A lone tryptophan sat at one end of the binding site on the target, protein GrpE from an unclassified Candidatus Peregrinibacteria. From there a leucine-rich helical surface ran toward a more polar end, and a 92-residue minibinder lay along it with two helices and their connecting loop.

Target sequence: MTNENTQDPQDQTEEISPLQEELAQMTELAKRAMADLQNLKRRQEEERSNLVIFANADLIKKLLPLLDNLDRAKQHVPEGAEEWFKGLSMSIENAHKTLEESGLKAIESLGHPFNPDLHEAITQGPGEKDTVVEEFEKGYTIGSKVIRHAKVKVGNGE

Starting binder sequence: SDDISEDDKEYSEHIIKAGFKAIANILLALAEAGDGKGPFSEEELQQMYAELIKILMEYLGIDPEDFDIDLDDMDIDEKKEILKELAKIIDQ

A model of the two together, with the target as the first chain:
Amino acid sequence: MTNENTQDPQDQTEEISPLQEELAQMTELAKRAMADLQNLKRRQEEERSNLVIFANADLIKKLLPLLDNLDRAKQHVPEGAEEWFKGLSMSIENAHKTLEESGLKAIESLGHPFNPDLHEAITQGPGEKDTVVEEFEKGYTIGSKVIRHAKVKVGNGE
Amino acid sequence: SDDISEDDKEYSEHIIKAGFKAIANILLALAEAGDGKGPFSEEELQQMYAELIKILMEYLGIDPEDFDIDLDDMDIDEKKEILKELAKIIDQ
């Protein structure tokens, strides 16, 4: 029973106000639930994407020696072939760019602190302590996953 | 759902296919420069072709024995033709 007769019409507004406040609270809960669902879907899609990249990681790992050979070729320009070799170098860089767009990234090694999650220390030698002073083999990641550790020389502080 | 997962796999595989195709194009171009001006010996080129062909066949689920493919007995021109066919298959 409304008591609007004992007070002005604003008493009905107050009774409607508690219902409007409850509806607003349920609306905000629904909005939060929808946002949580959207975040969960996004995380599931990221996990599926990582699983696909991970399933292809073995094939990409077998491709890395080919990339190593191509990268080595960029360092040795034959005399009289400079223009052709410039085209080759651009094609190799484009291949790296294409693979990077698929998520394959080279590990930054030279001049960086040694990190056993990313680098494999083959030997130690003169140079800044605990710093990569030479890279013998490039490492690569796909997303957060290390496909191949970089093989490096670590400085011993001498 | 499973439908969303299959779409994500297809997109990611398409990008990886494009990367493999880019490397195949480089190797094909290197074979055409084989008048002694390339950065690789004939043996190095043969090995790189063989390795890429093996990787592509594994990616495509192709067993070399089903097609009488013996990479050790093939010359570079034969490997070049196989690589061209595999690159077409990747393009779909």

Every structure here was modelled, and every gain, loss or tie was a computational estimate rather than a measurement. In each trial a script edited the best binder so far, called the baseline.

The first trial was K37→V + Y59→V. The binder's loop lysine had grazed target P78, while the tyrosine, on helix 2, rested against target L59. The pair was expected to hurt badly. V37 reached the target's tryptophan, W84, and V59 still met target L59. Losing the ring's bulk may have mattered, but the edits could not be separated.

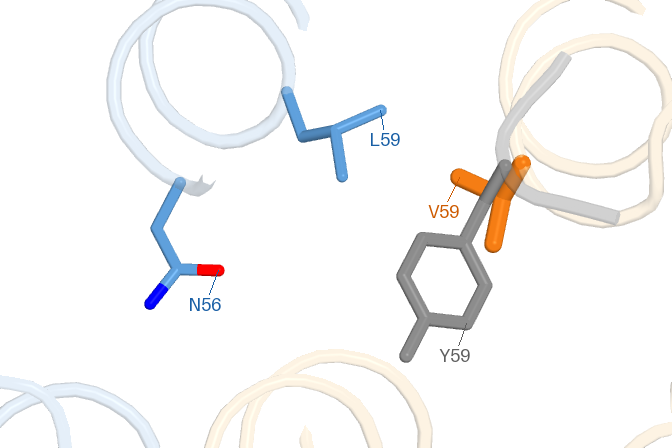
Y59→V beside target N56 and L59, with the old side chain gray, the new one orange and target residues blue. Each close-up shows one of several predicted models, with close polar atoms joined by dashes; the discussion ignores those that don't recur across predictions.

Next came I16→L, on helix 1, where isoleucine had touched target N56 and I60. This was expected to help, and it became the baseline. Leucine kept both partners and added target L59, perhaps because its branch lies farther from the backbone. Binder H14 gained a hydrogen bond to target S102, although binder E44 lost its salt bridge to target R72.

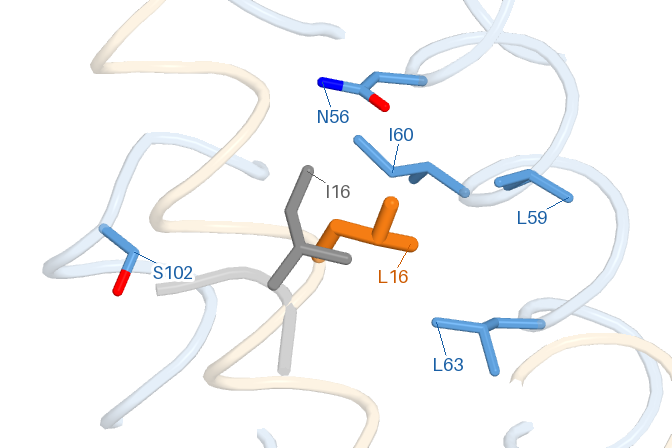
I16→L among target N56, L59, I60 and L63.

F67→A removed a ring from a binder loop position with no lasting hold on the target. It was expected to make little difference and was not kept. Alanine made no steady contact either, consistent with a position outside the interface.

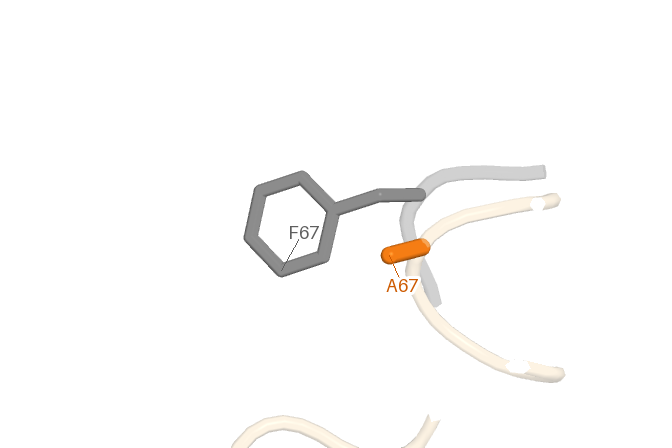
F67→A, with no target residue near enough to be drawn.

L16→R + I55→V replaced the leucine lying on target N56, L59 and I60, and shortened a helix 2 residue against target L59, K62 and L63. The combination was expected to hurt. V55 kept its partners, but R16 retained only N56, the binder shifted, and its H14 left target S102. A charge plausibly sat poorly beside the hydrophobic patch, though valine may have contributed.

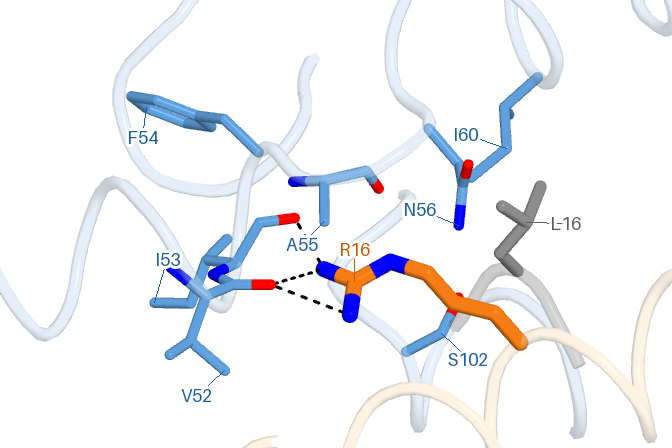
L16→R near target V52, N56, I60 and S102.

In K9→R + A33→V, both on helix 1, the lysine had touched target I53 and the alanine target W84. The expected effect was neutral, so the baseline stood. Arginine added target V52 and valine stayed on W84; extra bulk at these edges apparently offered little.

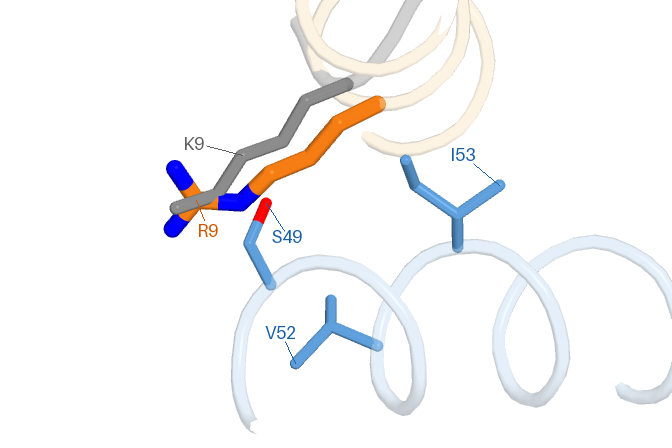
K9→R beside target S49, V52 and I53.

Y11→R + I55→F changed a helix 1 tyrosine resting on target G103 and the isoleucine against target L59, K62 and L63. Together they were expected to hurt severely. R11 only brushed target S49, F55 kept the same neighbours, and the binder moved, separating its H14 from target S102 and its I15 from target I60. Crowding by phenylalanine or loss of the tyrosine could have been responsible.

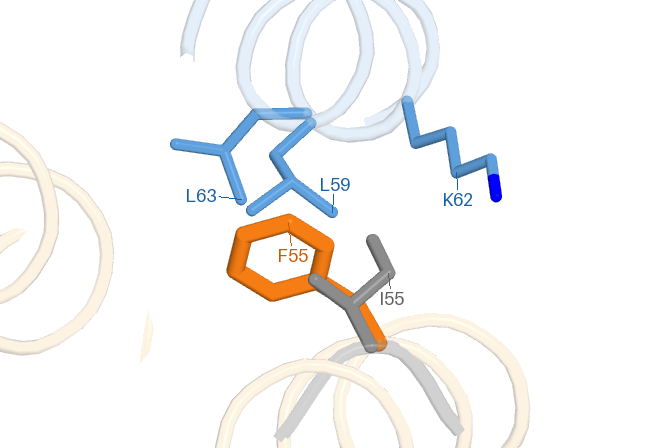
I55→F against target L59, K62 and L63, with the old binder laid onto the new pose.

L16→S + L30→F altered two helix 1 leucines, the first on target N56, L59 and I60, the second on target W84 and L88. This was expected to hurt. In a shifted pose, serine hydrogen-bonded to N56 but gave up the hydrophobic contacts, while F30 traded W84 for target L70. Lost nonpolar packing at position 16 was a plausible cause, though not an isolated one.

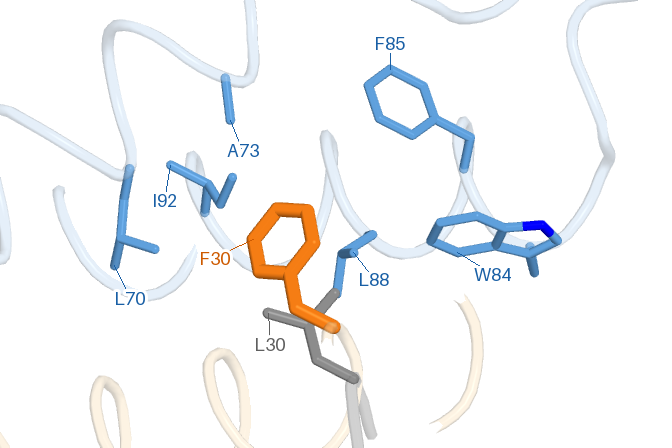
L30→F among target L70, W84, F85 and L88.

F40→A trimmed the binder loop residue that lay across target N69, L70 and A73. On its own, the edit was expected to hurt. Alanine held none of those partners, suggesting that the ring had anchored the loop to the target helix.

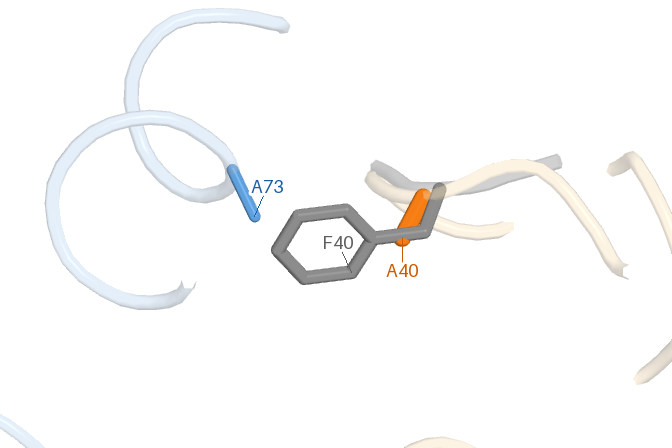
F40→A near target A73, with the old binder superposed on the new pose.

S12→Q + A22→Q lengthened two helix 1 residues: serine had hydrogen-bonded to target N56, and alanine had touched target A95. The pair was expected to help and was carried forward. Q12 hydrogen-bonded to the backbone of target R48, L51 and V52, while Q22 kept A95 and added a hydrogen bond to target T98. The binder resettled, bringing its I4 onto target L51 and its E13 onto target V52, while its H14 left target S102. Glutamine's reach probably opened up more distant polar partners, but neither edit could be credited alone.

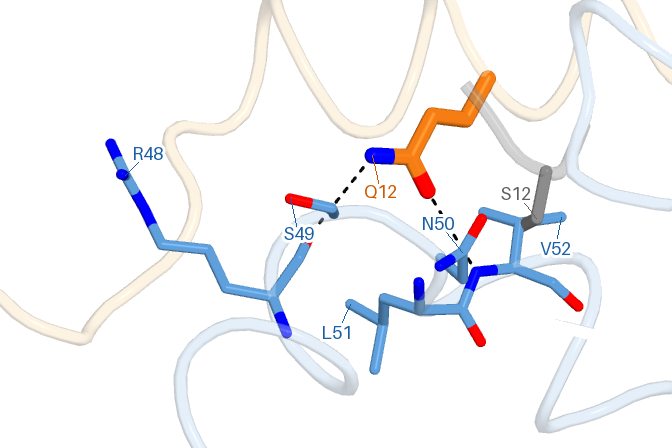
S12→Q beside target R48, L51 and V52, with the old binder laid onto the new pose.

A33→P changed the alanine next to target W84. No real change was expected, and the baseline stayed. Proline still met W84, and was perhaps tolerated because it sat near the end of helix 1.

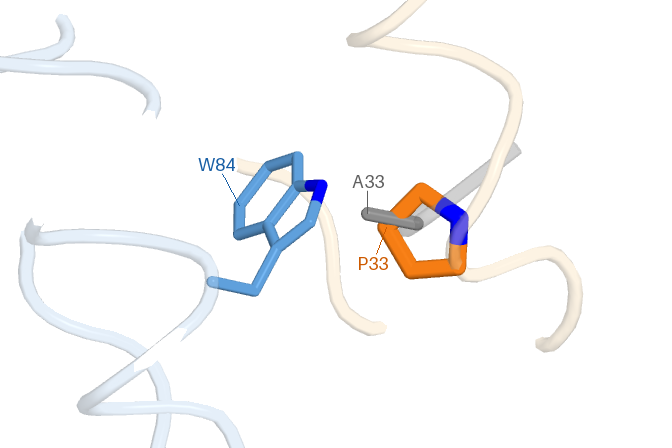
A33→P beside target W84.

I23→V + L30→Y shortened a helix 1 residue nestled against target L63, L66 and L67, and enlarged the one on target W84 and L88. The result was expected to be a tie and was set aside. Valine only skimmed the surface, whereas tyrosine added target L70 and F85. A loss and a gain may have cancelled.

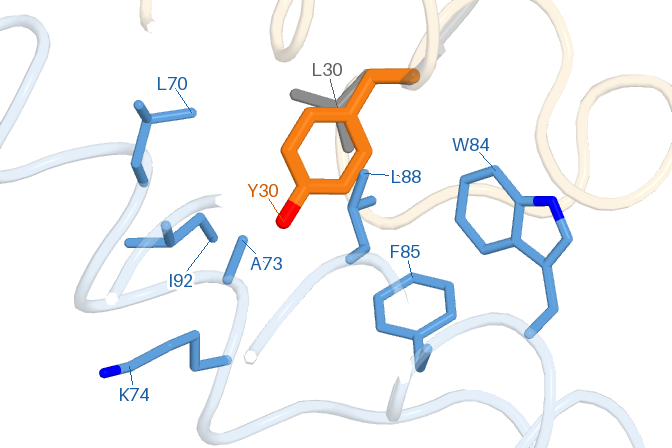
L30→Y among target L70, W84, F85 and L88.

In D3→N + L16→K, the aspartate near the binder's N-terminus had grazed target R48, and the leucine by now touched only target N56. These edits were expected to hurt greatly. N3 had no steady partner, and although K16 stayed on N56, binder Q12 lost its bonds to target R48 and L51, and binder E13 left target V52. The lysine may have unsettled this neighbouring network.

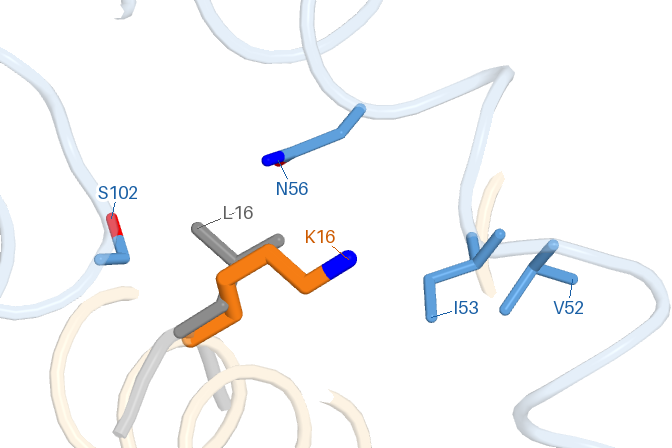
L16→K near target V52, I53, N56 and S102, with the old binder superposed on the new pose.

F40→W + L52→M replaced the loop ring, then on target N69, R72 and A73, and a helix 2 leucine on target L66. They were expected neither to help nor to hurt, and were not retained. Tryptophan hydrogen-bonded to the backbone of N69 and reached target L70, F85 and L88, while methionine kept L66. The richer contacts did not explain the tie.

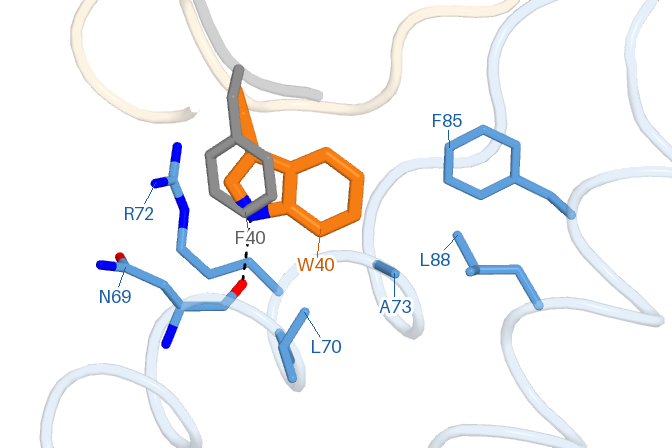
F40→W among target N69, L70, A73, F85 and L88.

E13→R reversed the charge of a helix 1 residue leaning on target V52. It was expected to hurt. Arginine found no stable partner, and binder Q12 lost its hydrogen bonds to the target backbone. Repulsion from target R48 was one possible reason.

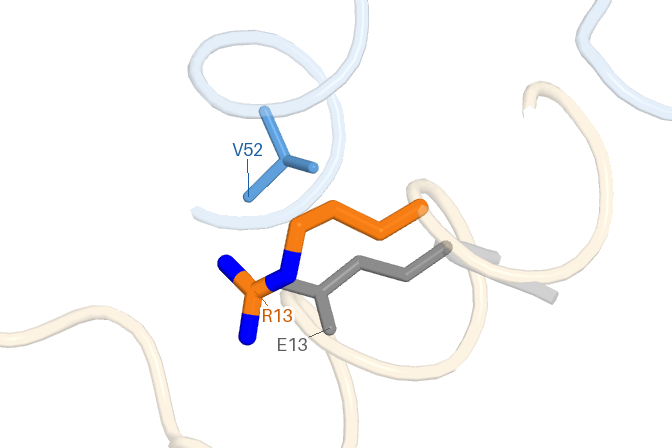
E13→R beside target V52.

D3→P replaced the binder aspartate that brushed target R48. The expected outcome was unchanged, as was the baseline. Proline touched R48 just as lightly, suggesting that the charge had contributed little.

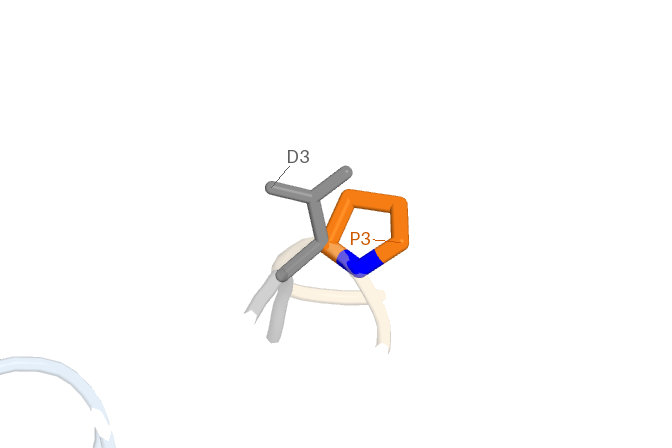
D3→P, with no target residue close enough to be drawn.

D2→E + D3→N edited both N-terminal aspartates, each in glancing contact with target R48. This was expected to be neutral and was not adopted. E2 drifted free and N3 still grazed R48. That tolerance of asparagine pointed to lysine as the likelier cause of the loss with D3→N + L16→K.

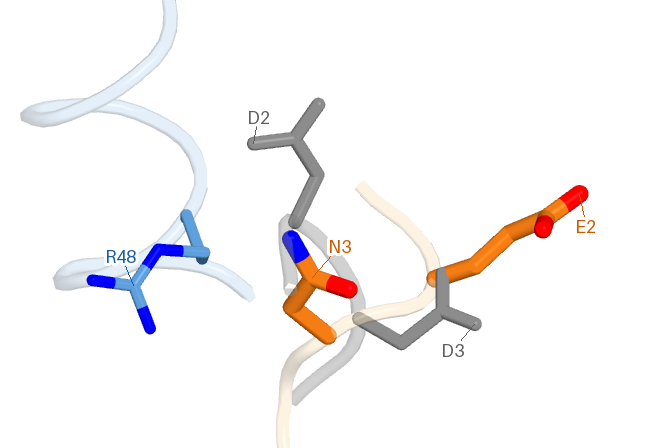
D2→E + D3→N near target R48, with the old binder laid onto the new pose.

The best design overall carried I16→L + S12→Q + A22→Q. It was predicted to be far better than the start, with a confidently modelled interface.

Final binder sequence: SDDISEDDKEYQEHILKAGFKQIANILLALAEAGDGKGPFSEEELQQMYAELIKILMEYLGIDPEDFDIDLDDMDIDEKKEILKELAKIIDQ

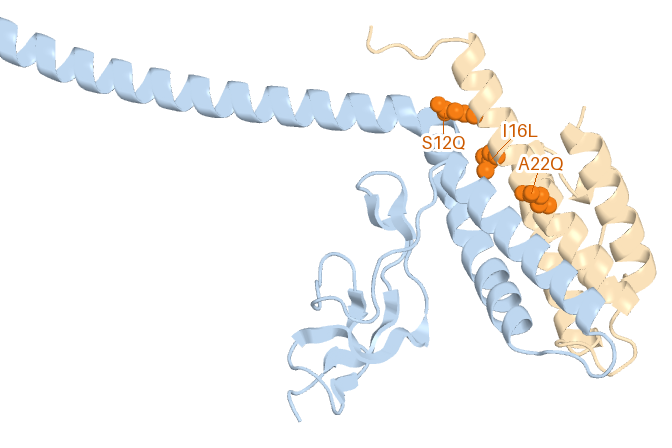
The final complex, with the target pale blue, the binder pale orange and the side chains changed from the start as orange spheres.

The predictions favored a hydrophobic binder face with polar residues along its margins. Binder F20, I23, I26, L27 and L30 covered the target's nonpolar stripe from I60 and L63 to W84 and L88, while binder M48, L52, I55 and Y59 lined target L59, L63 and L66. The loop needed a large ring at position 40, and position 16 did best with leucine. At the margins, the favored design paired glutamines at 12 and 22, reaching the target backbone around L51 and the side chain of target T98. It also kept its own E13, along with E44 and E58 opposite target R72 and K62.

The predictions argued against alanine at binder position 40 and arginine at 13 and, less cleanly because the edits came in pairs, against charged or small polar residues at 16. Changes at 11, 37, 55 and 59 appeared only in losing pairs and deserved caution, while those tried at 2, 3, 9, 33 and 67 offered no expected gain.